The target was GatD, a subunit of the bacterial lipid II isoglutaminyl synthase (glutamine-hydrolyzing).

Target sequence: MTSRDSAVRICVLYPELLGTYGDGGNARVLSRRLAWRDIAAEVHTVGAGEAVPDSCDLYLVGGGEDGPQTQAARELQASGALHRAVDRGAVVFAVCAGMQILGSRFPDADGIDRPGLGLLDCVTMRVDRPRAVGELLTTDATVTGPGGSTVPLGPLTGFENHAGRTVAGSSAIALGRVEVGEGNGDGTEGVVTGRVIGTYLHGPALARNHRLADALLGLVVGADLLTPLDDADVEALRTERQAAARRDRVGSGHDSLHRRRRP

Starting minibinder: MKVKAEAEKDGEIYSVEIEGDESEISLLYRLVRVFSRDVPKGSSATLSIDGEIVEEFVYSPESLTQVVDRRELKQLL

Here is the predicted structure of the unmutated complex.
């Protein structure tokens, strides 16, 4: 019987800067899926200005606005802890603004190109078009597993809300291919560089995409400890959202915003 | 099931009401899509489900998403 002697340590980085899109729920999903398997987890929340531990197993970097995003990038650059953690094999899951600052470059609030952390091989640019808002559905989603294996994830579903275009470099792979939505802007969604995974999926991304959650956990604890769970409720929601996303692509009903002046 | 969001800023009232047989979460995603296009950040907002106000918040794309995320997590966890 294989077991784990110590708790999985999950670090949530700067929730007051990068937690504004609800991505803090990803920590809850990961903790619950470990607990359902009798694997202990500890969640460490690091606020702005606080020391970042370099000893955690998994780091979560959520989404936020452009000003707070730039501050978060600056603090992580000055710390160096996330780089040291990745060098030791830590897993990083980054959403939206979190993915953008982990790249090599990203635009600040004024649209000025700023250096990122360089942990994801990608560049993010601001585009002069309406924000990408709505259902995001991807296919052929994979991450890199132990020994360089390909771990298939099935379709990924969620919600996107961003104004970025992300271009992966030659040492990265896409997380998936866009079926519905915008994603990176080139038919792909998200970026994978080793154990660093970025995505535009919200929702929180891991709640509805349980295979992605378990793939991240498998990198930390090994697949042998990830006994199957009863995911019937998650599968039912995934099926419904996939159908809904496909209807929206071909034109769904006439949902409209009504606007009036207060008398 | 019927979901409704209403927001007000600077004398302007914005609302969307969606009724359907879909799950609560599906109806809420349709609602977020409509609201996120045109409702100004900082509006005073409510979310109602079947006529009952279930949330009051200051609107932003973030806060509306957080409302929906909490409800999805409750369903799945």

All structures and effects on binding described here were predicted computationally, and none was measured.

## Mutant 1: I18S, E62K, L76A

Together, I18S, E62K and L76A were computed to be unfavorable. In the parent, strand residue I18 lay against target D255, while on the second helix E62 met target T20 and Y21, and L76 met A207, V234 and L237. The mutant could not be placed reliably on the target. Shrinking two hydrophobic side chains may have removed too much support, but no single change could be blamed. The starting design remained the parent.

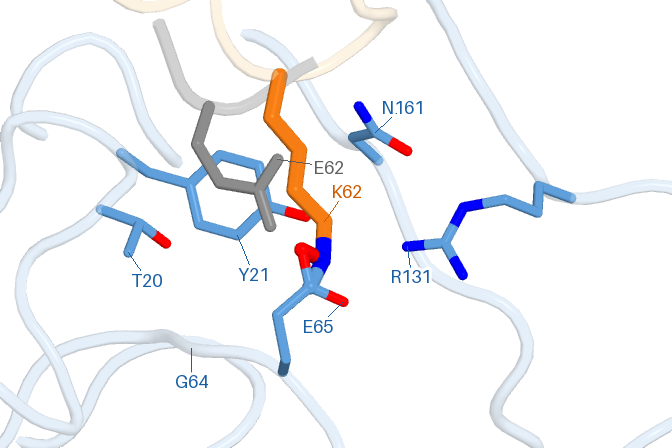
E62K near target T20, Y21, E65 and R131, with the old side chain gray, the new one orange and target residues blue. Only one of the repeated predictions is pictured each time, with dashes for its possible hydrogen bonds; the description keeps to bonds found in a majority of the models.

## Mutant 2: E8N

E8N, on the first strand, was computed to be neutral. The glutamate had formed a salt bridge with target R262, whereas asparagine made no lasting contact. That ion pair appeared dispensable, and the parent was kept.

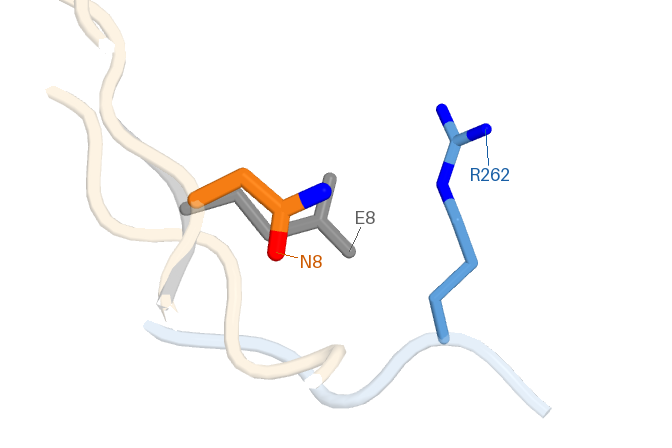
E8N beside target R262.

## Mutant 3: E8A

Alanine at the same position, E8A, also came out neutral in the calculation and was set aside. It too lost the contact with target R262, suggesting that neither charge nor polarity mattered much here.

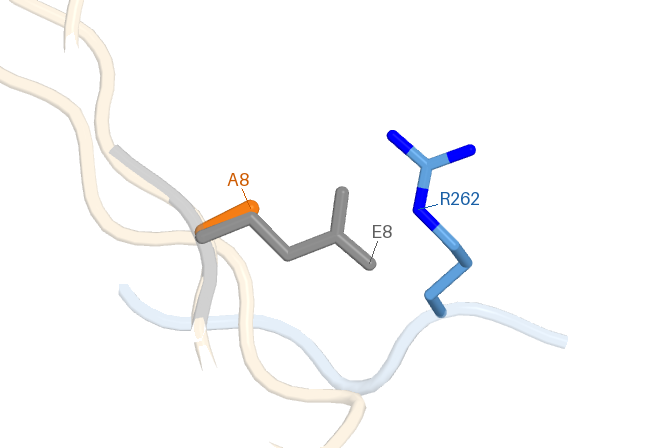
E8A beside target R262.

## Mutant 4: K41T

The loop change K41T had no appreciable computed effect. The lysine had paired with target E65, and the shorter, uncharged threonine made no steady contact. Exposed salt bridges often gain little over hydration, which may explain the tolerance. The parent stood.

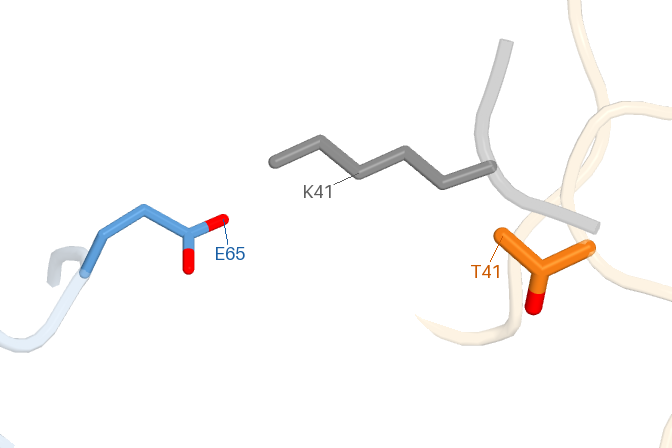
K41T beside target E65.

## Mutant 5: S26D

S26D, in the first helix, was computed to be neutral and was not retained. Serine had hydrogen-bonded to target E240 and R241. Aspartate formed salt bridges with R241 and R247 but brought its charge close to E240, and binder E22 lost its own bridge to R247. Gains and losses plausibly cancelled.

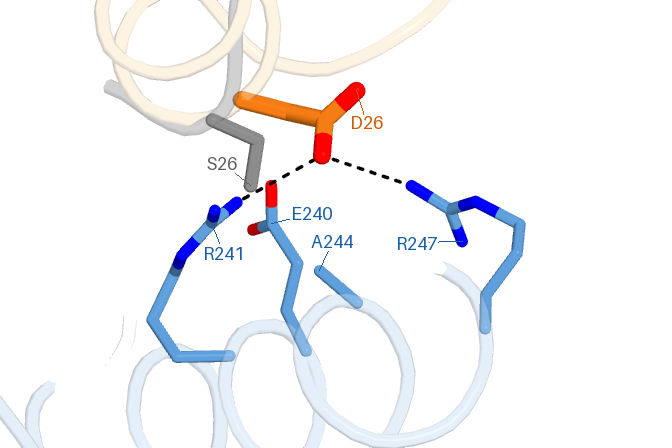
S26D among target E240, R241 and R247.

## Mutant 6: L76W

For L76W, the prediction was again neutral. Tryptophan kept the leucine's contacts with target A207, V234 and L237 and also reached R208, R238 and R241. However, binder I25 and E72 lost touch with L237, so the large ring may simply have redistributed the packing. Leucine stayed.

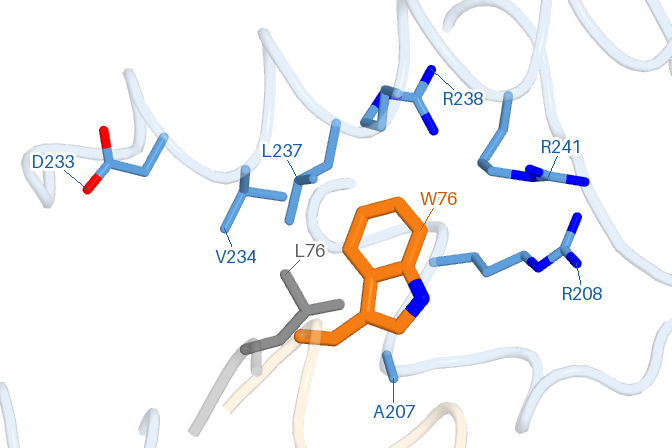
L76W with target A207, R208, V234, L237, R238 and R241.

## Mutant 7: I13V, E22D, E62K

The combination of I13V, E22D and E62K was computed to be neutral, leaving the parent in place. On the second strand, V13 preserved the backbone hydrogen bond to target R260 but no longer rested against R262. Loop residue D22 kept the salt bridge to target R247 while approaching the like charge of E240. K62 turned a repulsion with target E65 into a salt bridge, but sat near R131. Its tolerance here pointed toward I18S or L76A as the likelier trouble in mutant 1.

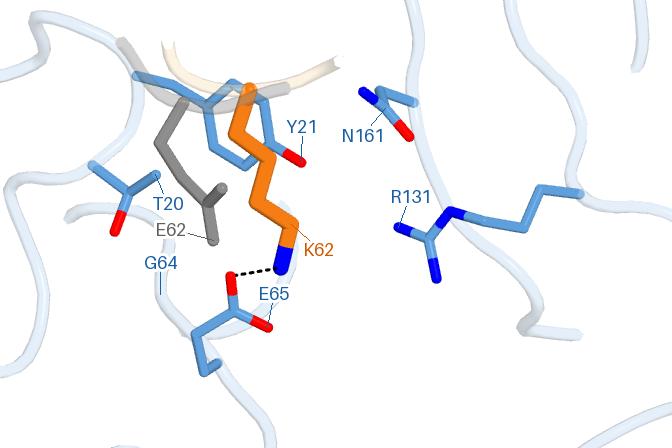
E62K with target T20, Y21, E65 and R131.

## Mutant 8: D10K, R33Q, V34D

Taken together, D10K, R33Q and V34D made no real computed difference and were dropped. Loop position 10 only grazed target R261 with either side chain. In the first helix, Q33 gave up the arginine's salt bridge to target D248, and D34 exchanged the valine's packing against D255, S256 and L257 for a hydrogen bond to S256. Binder V16 moved against S256 and L257, perhaps compensating for contacts lost there.

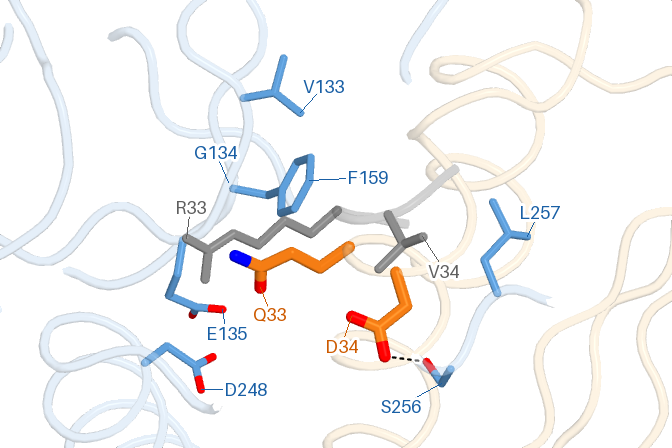
R33Q and V34D with target G134, E135, D248, S256 and L257.

## Mutant 9: S15E

S15E was computed to be favorable. This second-strand position already made a backbone hydrogen bond to target H258. Glutamate kept it and added a salt bridge to R260. Strand pairing presumably held the charges in register, which could explain why this ion pair counted where others had not. The mutant became the parent.

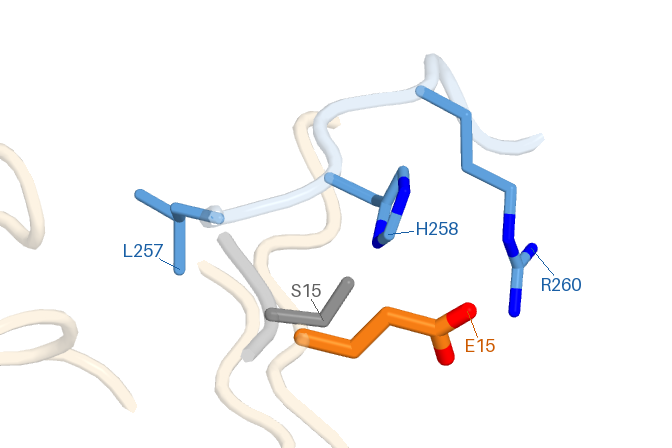
S15E with target L257, H258 and R260.

## Mutant 10: Y14F

Next door, Y14F proved computationally neutral. Phenylalanine lay against target L257 and R259 just as tyrosine had, suggesting that the ring supplied the contact and the hydroxyl added little. The parent was unchanged.

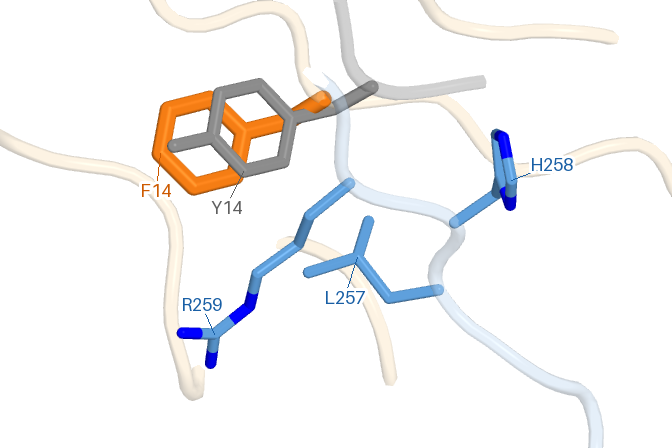
Y14F with target L257, H258 and R259.

## Mutant 11: I18Y

I18Y was computed to be neither favorable nor unfavorable, and isoleucine was kept. Tyrosine maintained the packing against target D255 and added a hydrogen bond to it. Binder V39 meanwhile lost contact with target L257, possibly offsetting the gain.

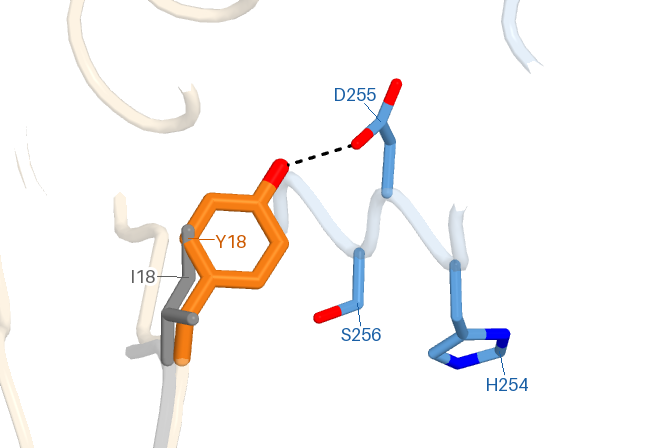
I18Y with target H254, D255 and S256.

## Mutant 12: V39T

The calculation found V39T unfavorable. In the loop after the first helix, valine had nestled against target L257, which threonine only brushed. The two side chains are similar in size, so replacing a methyl with a hydroxyl beside a leucine was the likely cost. The parent kept its valine.

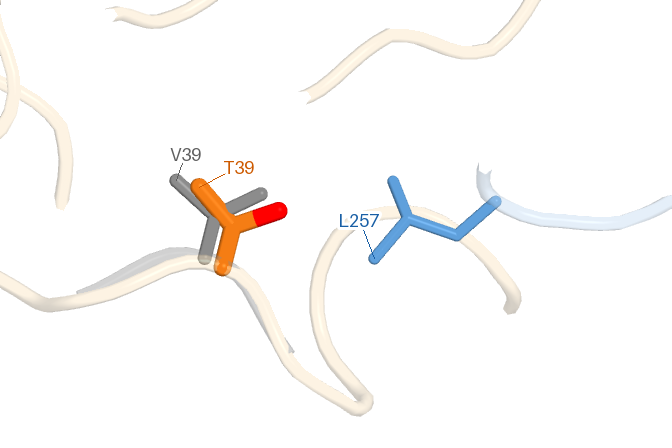
V39T beside target L257.

## Mutant 13: E72M

E72M, on the second helix, was computed to be favorable and was carried forward. Glutamate had formed a salt bridge with target R208 and touched L237. Methionine lay against both, and binder Y29 gained a hydrogen bond to the backbone of target G203. A flexible nonpolar chain probably suited the leucine and the arginine's aliphatic stem better than a carboxylate did.

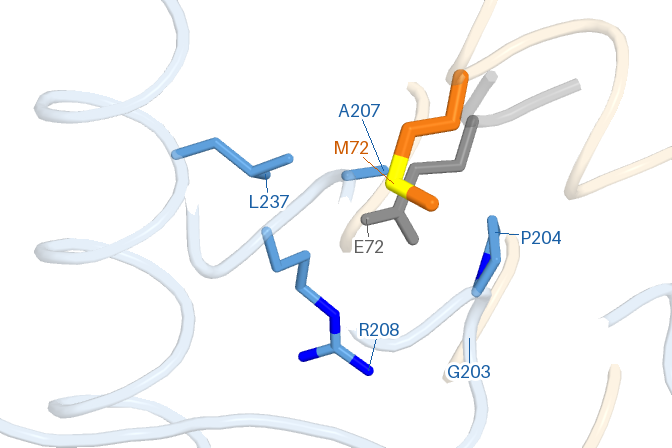
E72M with target G203, R208 and L237.

## Mutant 14: M72K

At the same site, M72K was computed to be unfavorable, so methionine stayed. Lysine still touched target R208 and L237 and hydrogen-bonded to the G203 backbone, but placed a positive charge beside R208. Binder I25 and S26 also lost contacts with the target helix bearing L237 and E240. With methionine preferred to either charge, the site appeared to favor a nonpolar residue.

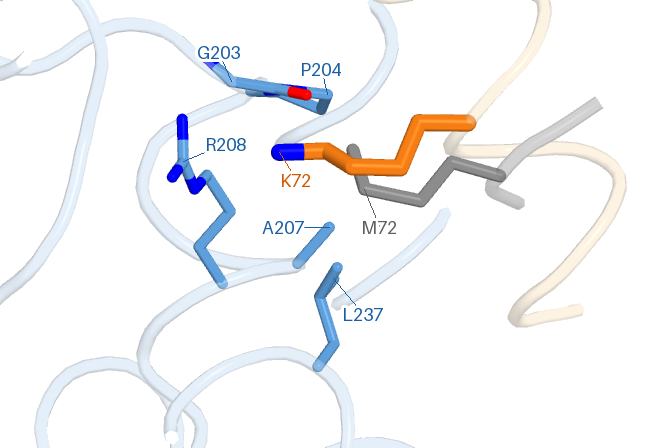
M72K with target G203, R208 and L237.

## Mutant 15: D10L, G11D, V34D

As a set, D10L, G11D and V34D were computed to be unfavorable and were discarded. Position 10 made no steady target contact before or after, and D11 preserved the glycine's backbone hydrogen bond to target R262. D34 again traded packing around target L257 for a hydrogen bond to S256. Since V34D had been tolerated in mutant 8, it could not simply take the blame. Losing glycine may have strained the loop, but the contacts did not settle the cause.

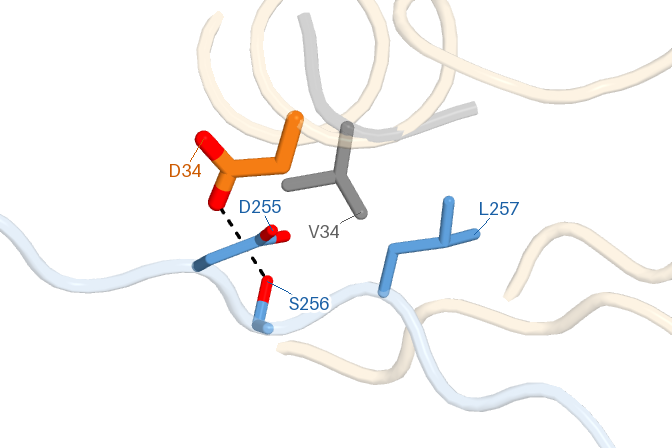
V34D with target D255, S256 and L257.

## Mutant 16: E8N, Y14F, S23D

Combining E8N, Y14F and S23D was computed to be favorable, and all three entered the parent. N8 gave up the salt bridge to target R262, while F14 stayed against L257 and R259. In the loop before the first helix, D23 replaced the serine's hydrogen bonds to target E240 with a salt bridge to R241, although E240 remained close. Binder I25 shifted from target L237 to R241. E8N and Y14F had each been neutral on earlier parents, making S23D the likeliest contributor, but it was never tested alone.

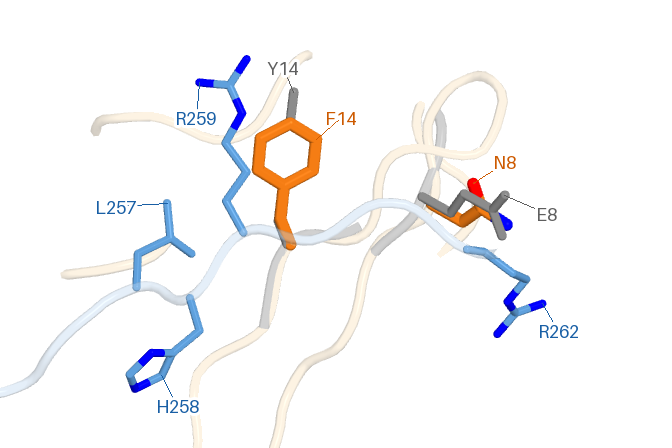
Y14F and E8N with target L257, R259 and R262, the old binder laid onto the new pose.

## Mutant 17: V32F

In the first helix, V32F gave an unfavorable computed result and was not kept. Valine had sat against target F159, but phenylalanine found no stable contact. Binder F35 also lost target L257, and binder S36 lost V133 and N161. The ring was probably too bulky and disturbed the seating of the helix.

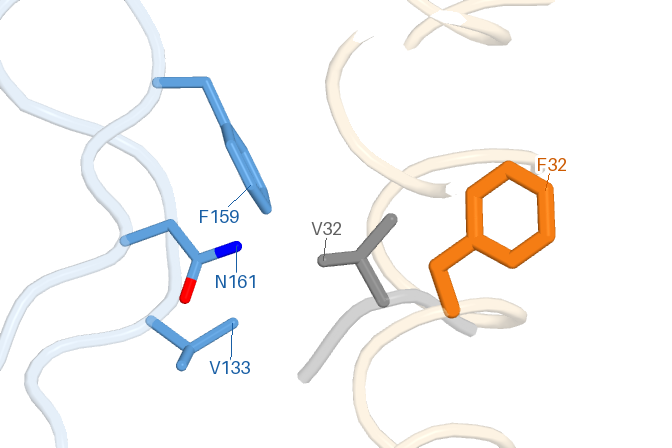
V32F with target V133, F159 and N161.

## Mutant 18: R70K

R70K, on the second helix, was computed to be favorable and was adopted. Arginine had made no steady target contact, whereas lysine lay against target D23. Binder F57 and V58 also engaged target Y21, and binder R37 hydrogen-bonded to the R131 backbone, while binder M72 lost L237. The slimmer side chain may have let this face settle differently, though its own contact hardly explained the whole shift.

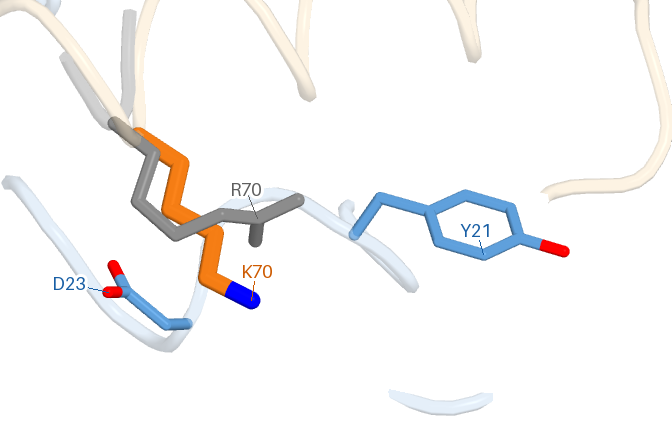
R70K with target Y21 and D23.

## The final design

Mutant 18 was the best overall, carrying E8N, Y14F, S15E, S23D, R70K and E72M. It was computed to be far more favorable than the starting design, with a confidently modelled interface.

Final sequence: MKVKAEANKDGEIFEVEIEGDEDEISLLYRLVRVFSRDVPKGSSATLSIDGEIVEEFVYSPESLTQVVDKRMLKQLL

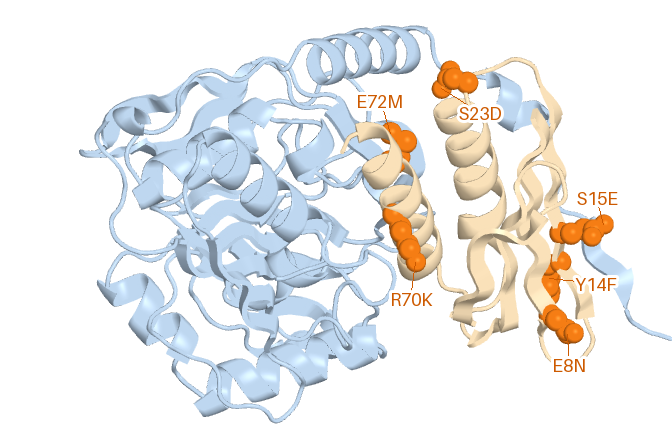
The final complex, with the target pale blue, the binder pale orange and side chains that differ from the start as orange spheres.

## What the target asks of a binder

The predictions favored backbone pairing with target H258–R262 through binder positions 11, 13 and 15, reinforced by glutamate at 15 facing R260. Target L257 gathered hydrophobic partners: an aromatic ring at binder 14, along with V34, F35 and V39. Against target F159, the compact V32 was preferred.

On the second helix, the models favored methionine at 72, although its contacts did not persist in the final pose, and lysine at 70 beside target D23. Binder L73, L76 and L77 covered the target surface around R28, P204, A207 and L237, while F57 and Q66 engaged target Y21. Aspartate at binder 23, facing target R241, belonged to a favorable combination.

The predictions argued against a hydroxyl at binder 39, a bulky ring at 32 and a charge at 72, and advised caution in shrinking I18 and L76 together. Salt bridges from binder 8 and 41 appeared expendable, and extra contacts brought no computed gain when neighboring ones were lost in exchange.